# Tuning a minibinder against a phage head closure protein

The target is a phage head closure protein from the Rhizobium/Agrobacterium group, or possibly one domain of it.

Target sequence: MPDPGRMTARLTLEQPVNEPDGQGGVSQGWQAVATLWALIEPQSFTREERGEAEIATIDQAVTIRFRTDVARGHRLVKGTRILAVRALRDPDETKRFLLLDCEEEVR

Starting minibinder, 86 residues: GLVFKSDEEAERVFFRSLRLLTSGKVSDEEKEILLSDLKDAIRYLRRRFPNPDFIPEHVRENAEYYPNPYSPEIIKAVEEVFSEPQ

Predicted starting complex, target first:
Amino acid sequence: MPDPGRMTARLTLEQPVNEPDGQGGVSQGWQAVATLWALIEPQSFTREERGEAEIATIDQAVTIRFRTDVARGHRLVKGTRILAVRALRDPDETKRFLLLDCEEEVR
Amino acid sequence: GLVFKSDEEAERVFFRSLRLLTSGKVSDEEKEILLSDLKDAIRYLRRRFPNPDFIPEHVRENAEYYPNPYSPEIIKAVEEVFSEPQ
Repeated sequence: MPDPGRMTARLTLEQPVNEPDGQGGVSQGWQAVATLWALIEPQSFTREERGEAEIATIDQAVTIRFRTDVARGHRLVKGTRILAVRALRDPDETKRFLLLDCEEEVR
Repeated sequence: GLVFKSDEEAERVFFRSLRLLTSGKVSDEEKEILLSDLKDAIRYLRRRFPNPDFIPEHVRENAEYYPNPYSPEIIKAVEEVFSEPQ
């Protein structure tokens, strides 16, 4: 059972949306759906090279209050930080909390 | 009441006041000061977000999670603020 007193990080939950690209097609945009307080816990840190750049990836475990409008493919935003939601579960099956497995890239 | 310069300042006061109130380690005199600070922070934060219901939910969860003598007063404080006209 997570301690609600530790859920103090303010995040914006965003869902993906298709936006017109001005050329008759679409590109992916984002729409804010909620503000929430969460617990963010780093799990692992990995560095890799992509082309000539190095990218650091942090796996972040994010605990939020239970809700039904969060899904894989959503993202959590904290200022300039973006945490991509890769998976989610109800950690004790009581419908009180959600545990989100997120990926954060850092350059 | 307190005047806040940023959302972050109000959040710091909110979380600090709530943590101390739920600690079971503050006097009745300190409690009154902390409840006043908590309410000031809630008033500010309520106005900053279009869907502020996460605020009273957080307060209730903390007051119920931590055994402490002030839980009824903490819950009453957030309910009073959310009953005020905006």

The site combines the target's N-terminal stretch, Met1 to Met7, with a strand surface carrying Thr8, Arg10, Thr35, Leu36, Trp37 and Arg65. The binder meets it with three helices and adjoining loops.

All structures and verdicts here come from computed predictions of the interface, with no affinity measured. Each design adds script-chosen mutations to the incumbent, meaning the best design so far. Mutations are always in the binder, and target residues are labelled as such.

## Helices 1 and 2 and the Arg65 edge of the target

The first design is Phe14→Tyr + Glu61→Phe. Phe14, in helix 1, rests against target Trp37, while Glu61, in helix 3, touches target Pro4 and forms a salt bridge with target Arg65. Predicted binding is greatly reduced, so the starting design stays. No reliable pose emerges. Losing the salt bridge, adding a bulky ring or burying a new hydroxyl could each be responsible.

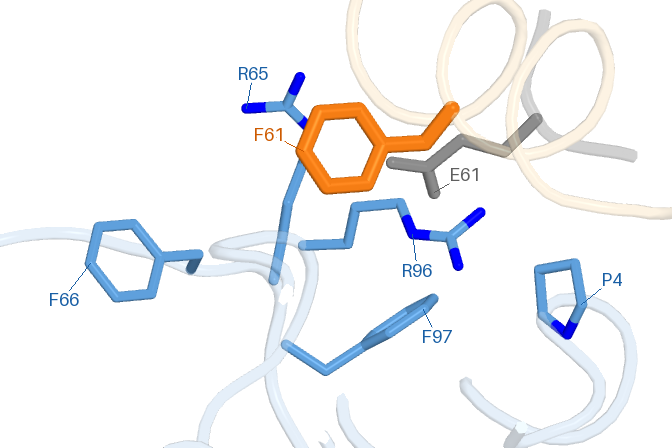
Glu61→Phe laid onto the earlier pose near target Pro4, Arg65 and Phe97, with the old side chain gray, the new one orange and target residues blue. Dashes in these pictures mark polar contacts in a single prediction; the description keeps to bonds found in a majority of the models.

Next comes Thr22→Val + Asp37→Asn, in helices 1 and 2, where neither original residue keeps steady contact with the target. This design is predicted to bind more tightly and becomes the incumbent. The new side chains also stay off the target, although Glu11 now packs against target Trp37. The contacts don't really explain the gain, which may be an indirect effect on the binder's fold or charge.

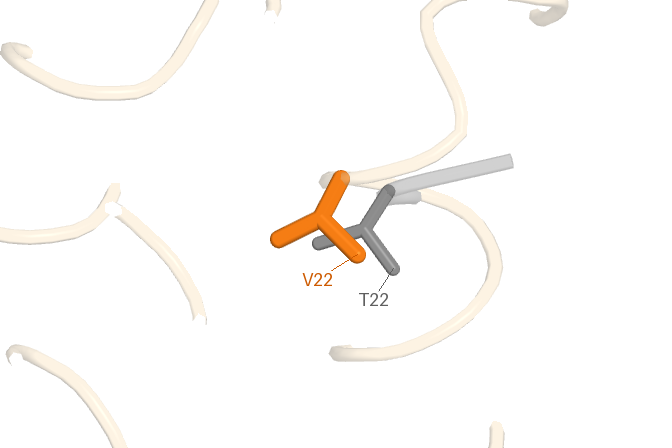
Thr22→Val, with no target residue near enough to be drawn.

Glu57→Gln + Glu61→Asp alters helix 3. Both glutamates form salt bridges with target Arg65, and in the incumbent Glu61 also pairs with target Arg96 and touches target Pro4. The predicted effect is positive, and both mutations are kept. Gln57 still lies against target Arg65, while Asp61 retains that salt bridge and the proline contact. Apparently the arginine doesn't need both acidic partners, though neither mutation can be credited alone.

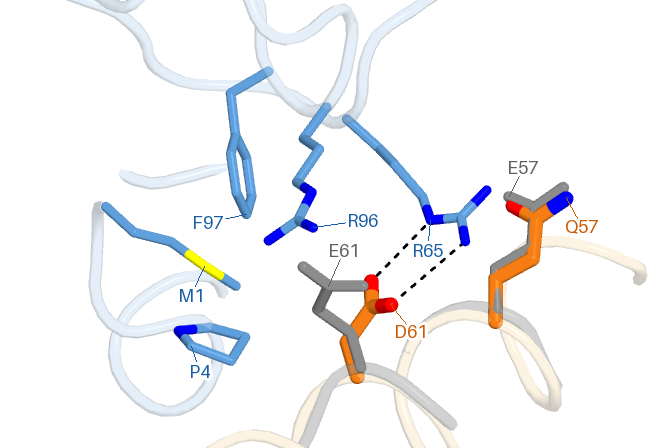
Glu57→Gln and Glu61→Asp beside target Pro4, Arg65 and Arg96.

## Around target Trp37 and the N-terminal stretch

In Asn51→Trp + Phe54→Tyr, the loop asparagine only grazes target Val33, whereas Phe54 of helix 3 lies across target Thr35, Leu36 and Trp37. The pair is predicted to weaken binding severely and is dropped. The binder can no longer be placed with confidence. There may be no room for a hydroxyl on the ring at 54, or the large indole may disturb the loop.

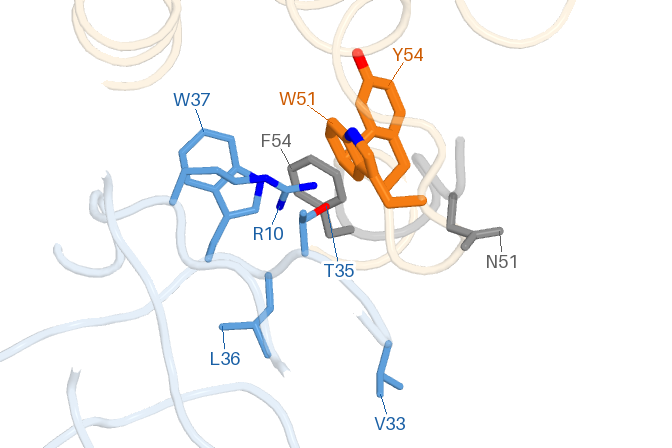
Asn51→Trp and Phe54→Tyr with target Val33, Thr35, Leu36 and Trp37.

Arg46→Lys + His58→Leu replaces a helix 2 arginine that has no lasting target contact and a helix 3 histidine that sits against target Met7 and Trp37. The design is predicted to bind far more weakly, and the incumbent stands. With no dependable pose to inspect, the loss of histidine's flat, polar ring is the likelier cause, since the lysine swap is conservative.

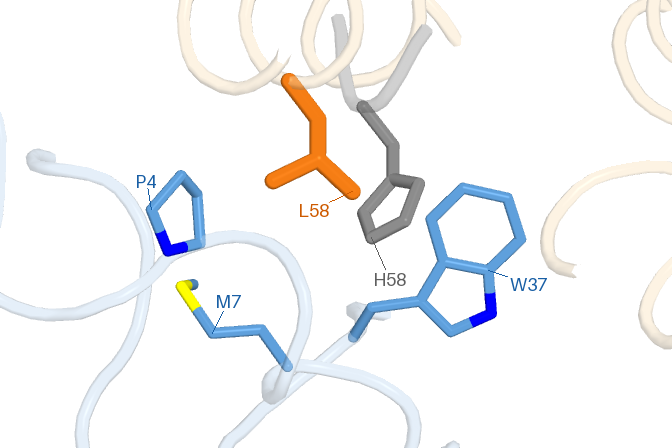
His58→Leu near target Pro4, Met7 and Trp37.

Asn62→Gln + Tyr65→Trp enlarges two helix 3 residues. Asn62 touches target Pro4 and hydrogen-bonds to the backbone of target Gly5, and Tyr65 covers target Met1, Asp3 and Pro4. Predicted binding is sharply reduced, so neither mutation is kept. The pose is uncertain. A backbone hydrogen bond needs precise reach, so glutamine may overshoot, and tryptophan may crowd the target's N-terminus.

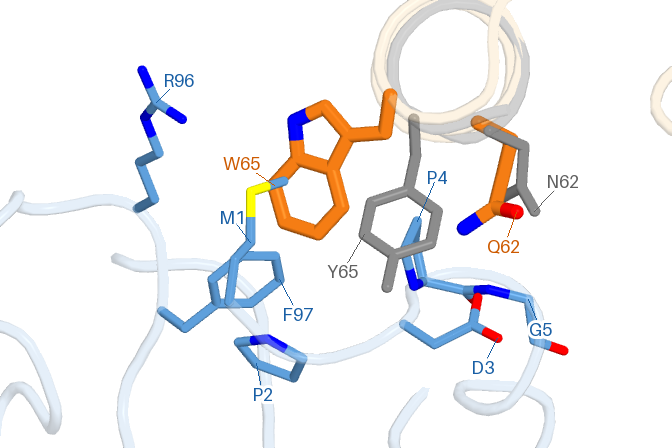
Asn62→Gln and Tyr65→Trp laid onto the earlier pose, beside target Met1 through Gly5.

## Target Arg10 and the neighbouring strand surface

Glu11→Pro + Asp61→Glu involves both acidic flanks. Glu11, in helix 1, forms a salt bridge with target Arg10 and a hydrogen bond with target Trp37, while Asp61 pairs with target Arg65. The predicted effect is strongly negative, and the design is discarded. No convincing pose is found. Proline is the natural suspect, because it removes the carboxylate and tends to break helices, whereas earlier designs dock with glutamate at 61.

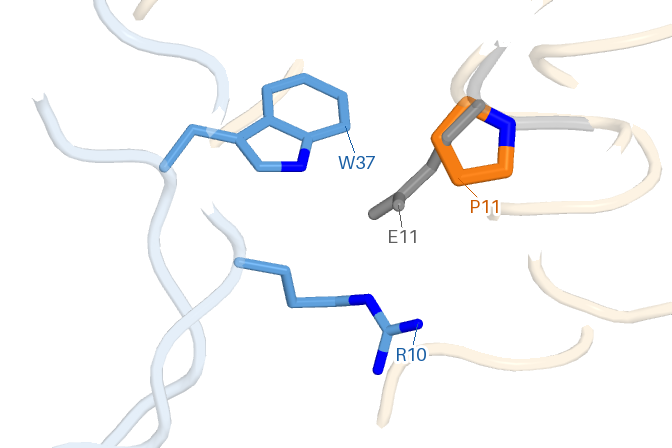
Glu11→Pro laid onto the earlier pose, next to target Arg10 and Trp37.

Leu45→Trp + Asn62→Met changes the helix 2 leucine that touches target Trp37 and the asparagine bonded to target Gly5. Together they are predicted to diminish binding greatly, leaving the incumbent in place. Trp45 reaches target Arg10 and Trp37, and Asp7 gains a salt bridge to that arginine, but Glu11 stops packing against both. Met62 touches target Pro4 and Gly5 without the hydrogen bond. The added bulk seems to displace better interactions.

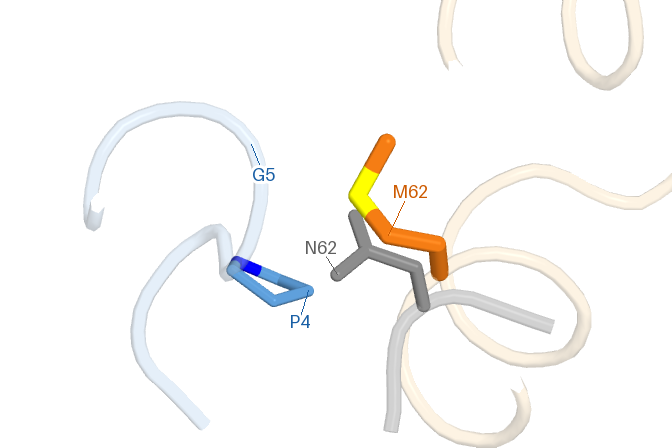
Asn62→Met alongside target Pro4 and Gly5.

With Glu8→Gly + Ile55→Thr, the residues replaced are a helix 1 glutamate paired with target Arg10 and a helix 3 isoleucine against target Trp37. Predicted binding is much reduced, and the mutations are set aside. The model gives no trustworthy pose. Glycine cannot form the salt bridge and may loosen the helix, while threonine offers the indole less nonpolar surface.

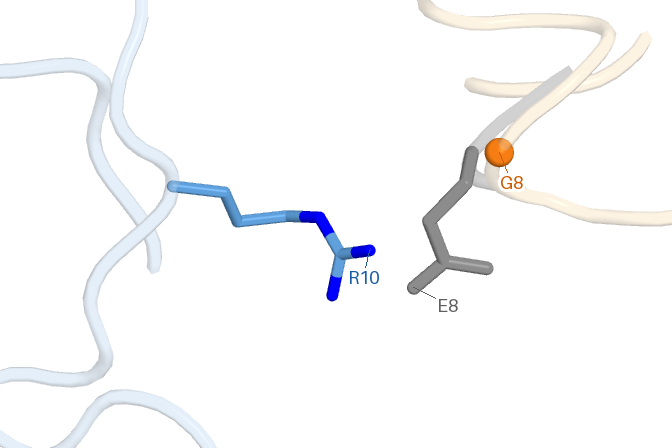
Glu8→Gly laid onto the earlier pose, facing target Arg10.

Leu45→Gln + Tyr65→Gln puts amides where leucine meets target Trp37 and tyrosine meets the target's N-terminus. This design is predicted to bind much more weakly and is not kept. Neither glutamine holds a steady contact, and the binder shifts, losing the Glu8 salt bridge and Glu11's packing. The original side chains probably help to seat the whole binder.

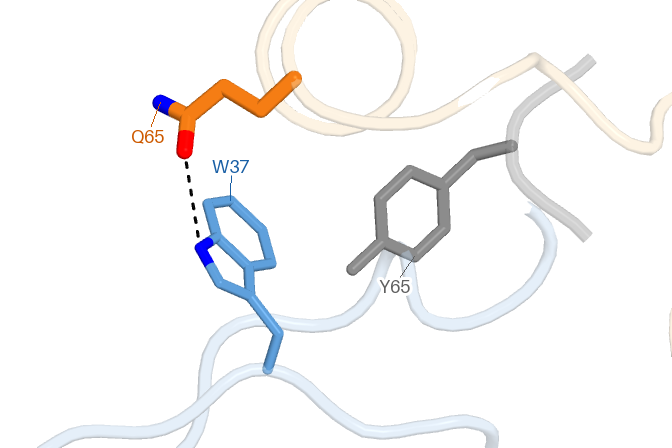
Tyr65→Gln, with the old binder laid onto the new pose and target Trp37 drawn.

Phe54→Asp + Asp61→Ser replaces the ring over target Thr35, Leu36 and Trp37, along with the acid paired with target Arg65. The predicted effect is heavily negative, so the incumbent remains. No pose is well defined. Burying a carboxylate where a phenyl ring sat is likely costly, and the missing salt bridge may add to that.

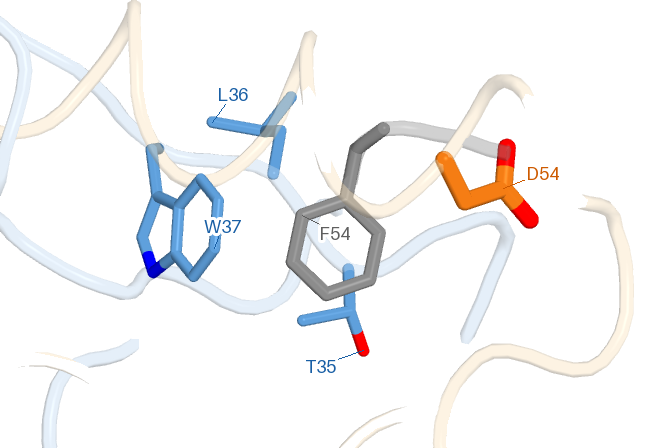
Phe54→Asp laid onto the earlier pose over target Thr35, Leu36 and Trp37.

Phe54→Glu + His58→Ile changes the same ring, plus the histidine against target Met7 and Trp37. The combination is predicted to weaken binding greatly and is rejected. Glu54 only brushes target Thr35 and Leu36, and Ile58 contacts target Trp37 and Arg65 but not Met7. New salt bridges, from Asp7 to target Arg10 and from Asp61 to target Arg96, apparently cannot make up for the lost ring packing.

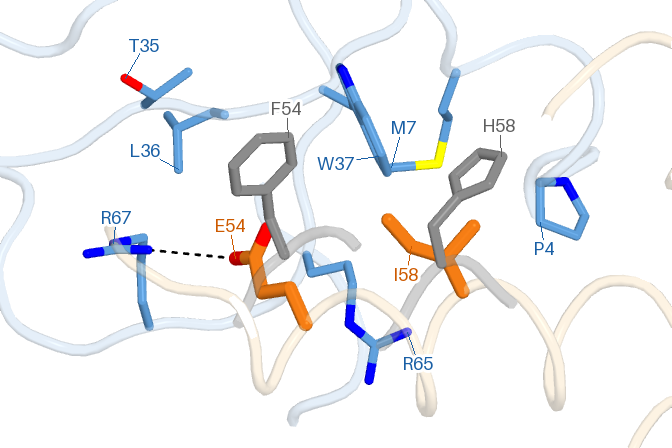
Phe54→Glu and His58→Ile among target Met7, Thr35, Leu36, Trp37 and Arg65.

## Between target Pro4 and Arg65

Asp7→Val + Asp61→Leu exchanges two acids for aliphatic residues. Asp7 makes only glancing contact with target Arg10, while Asp61 touches target Pro4 and pairs with target Arg65. Predicted binding is improved, making this the incumbent.

Val7 remains marginal, but Leu61 nestles against target Pro4, Arg65 and Phe97. Gln57 now hydrogen-bonds to target Arg65. Tyr65 leaves target Asp3, packs against target Phe97 and hydrogen-bonds to the backbone of target Pro2. These changes point to Leu61, although it isn't tested alone. The proline, the phenyl ring and the arginine's aliphatic stem plausibly suit a medium-sized nonpolar residue, and the earlier Phe61 may have been too large.

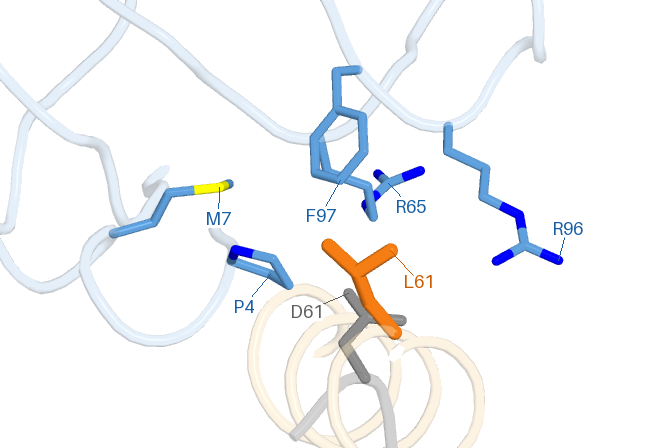
Asp61→Leu amid target Pro4, Arg65 and Phe97.

Leu45→Val + Leu61→His swaps the leucine on target Trp37 and the leucine on target Pro4, Arg65 and Phe97. This is predicted to diminish binding sharply, so both leucines stay. Val45 hardly reaches the tryptophan. His61 keeps the same neighbours and adds a hydrogen bond to target Arg65, yet Tyr65 loses its new contacts and Tyr66 loses a hydrogen bond to the backbone of target Gly5. Shorter reach at 45, a poorer fit at 61, or both could be to blame.

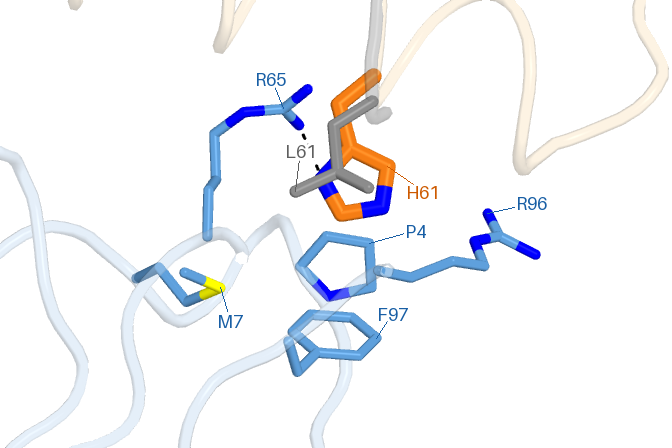
Leu61→His with target Pro4, Arg65 and Phe97 around it.

## Across the site, from target Trp37 to Gly5

In Phe15→Ser + Glu64→Val, the helix 1 phenylalanine lies against target Thr8 and Trp37, and the helix 3 glutamate has no persistent target partner. Predicted binding is greatly reduced, and the incumbent holds. The binder finds no reliable placement, most plausibly because serine leaves a gap beside the tryptophan, though valine is also a poor helix former.

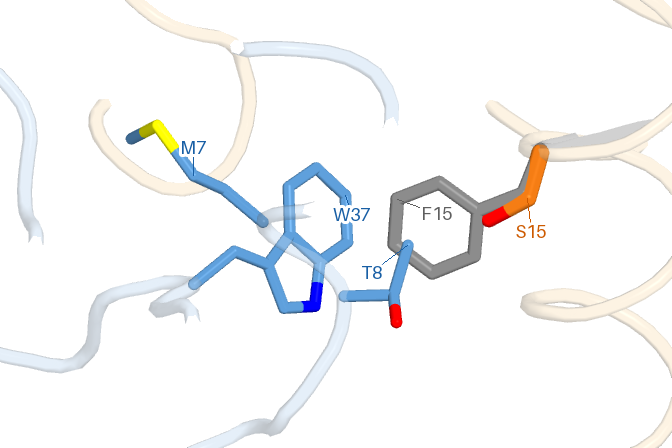
Phe15→Ser laid onto the earlier pose near target Met7, Thr8 and Trp37.

Phe15→Ile + Phe54→Leu makes two aromatic neighbours of target Trp37 aliphatic. The design is predicted to bind far more weakly and is dropped. Both new residues touch the same target residues as before, while Phe49 gains contact with the tryptophan and Leu45 loses it. The contacts alone hardly explain so large a fall, which suggests that ring size and shape matter beyond simple hydrophobicity.

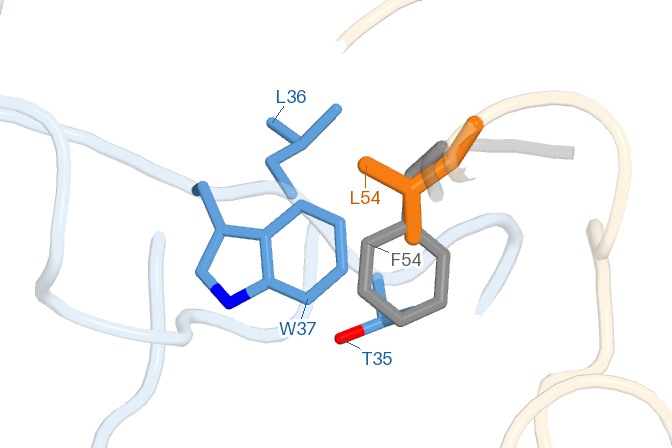
Phe54→Leu against target Thr35, Leu36 and Trp37.

Leu61→Glu + Asn62→Met replaces the leucine against target Pro4, Arg65 and Phe97 and the asparagine bonded to target Gly5. The predicted effect is negative, and neither is adopted. Glu61 restores the salt bridge but misses target Phe97, Met62 makes no backbone hydrogen bond, and Tyr65 loses its bond to target Pro2. Phe54 and His58 also lose some packing. The charge pair seems insufficient compensation. Met62 accompanies a larger loss when paired with Trp45, hinting that the tryptophan does harm of its own, though the backgrounds differ.

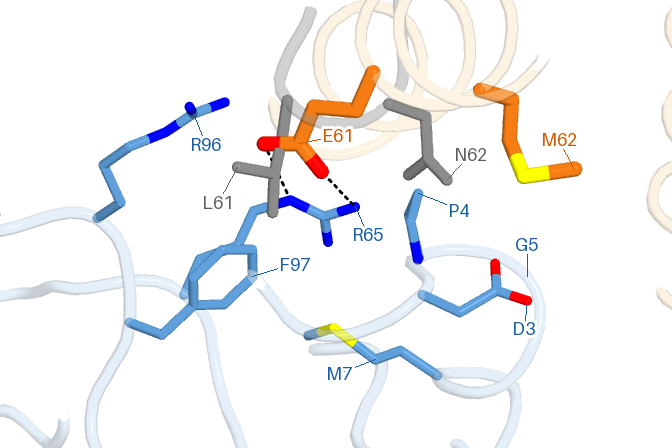
Leu61→Glu and Asn62→Met near target Pro4, Gly5, Arg65 and Phe97.

## The whole interface

The best design overall is the incumbent produced by Asp7→Val + Asp61→Leu: GLVFKSVEEAERVFFRSLRLLVSGKVSDEEKEILLSNLKDAIRYLRRRFPNPDFIPQHVRLNAEYYPNPYSPEIIKAVEEVFSEPQ

Relative to the start, it carries Asp7→Val + Thr22→Val + Asp37→Asn + Glu57→Gln + Glu61→Leu. It is predicted to bind far more tightly, with a confidently modelled interface.

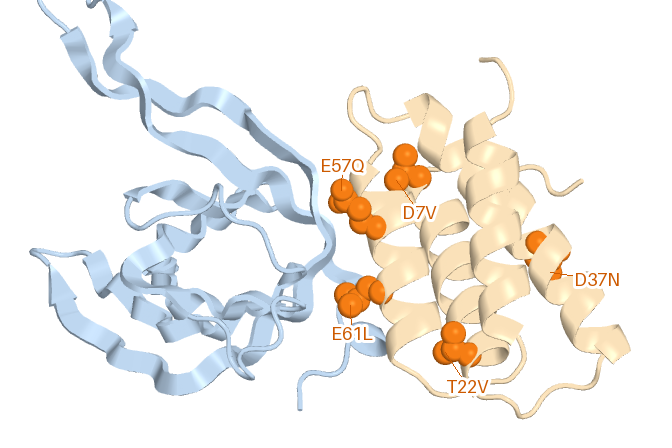
The final complex, with the target pale blue, the binder pale orange and side chains that differ from the start as orange spheres.

Because the mutations come in pairs, preferences at single positions are inferences. The predictions favor a close-fitting enclosure for target Trp37, built from Phe14, Phe15, Leu45, Phe54, Ile55 and His58. Beside it, they favor acids at 8 and 11 for target Arg10, with Phe49 packed nearby. At the other end, they favor neutral Gln57 on target Arg65 and a medium-sized aliphatic residue at 61, while Asn62, Tyr65 and Tyr66 hydrogen-bond to the target's N-terminal backbone.

The predictions disfavor shrinking or charging the rings around target Trp37, resizing Leu45, lengthening Asn62, and putting proline or glycine in place of the helix 1 acids that meet target Arg10. They also argue against gaining a salt bridge at the expense of snug packing or a backbone hydrogen bond.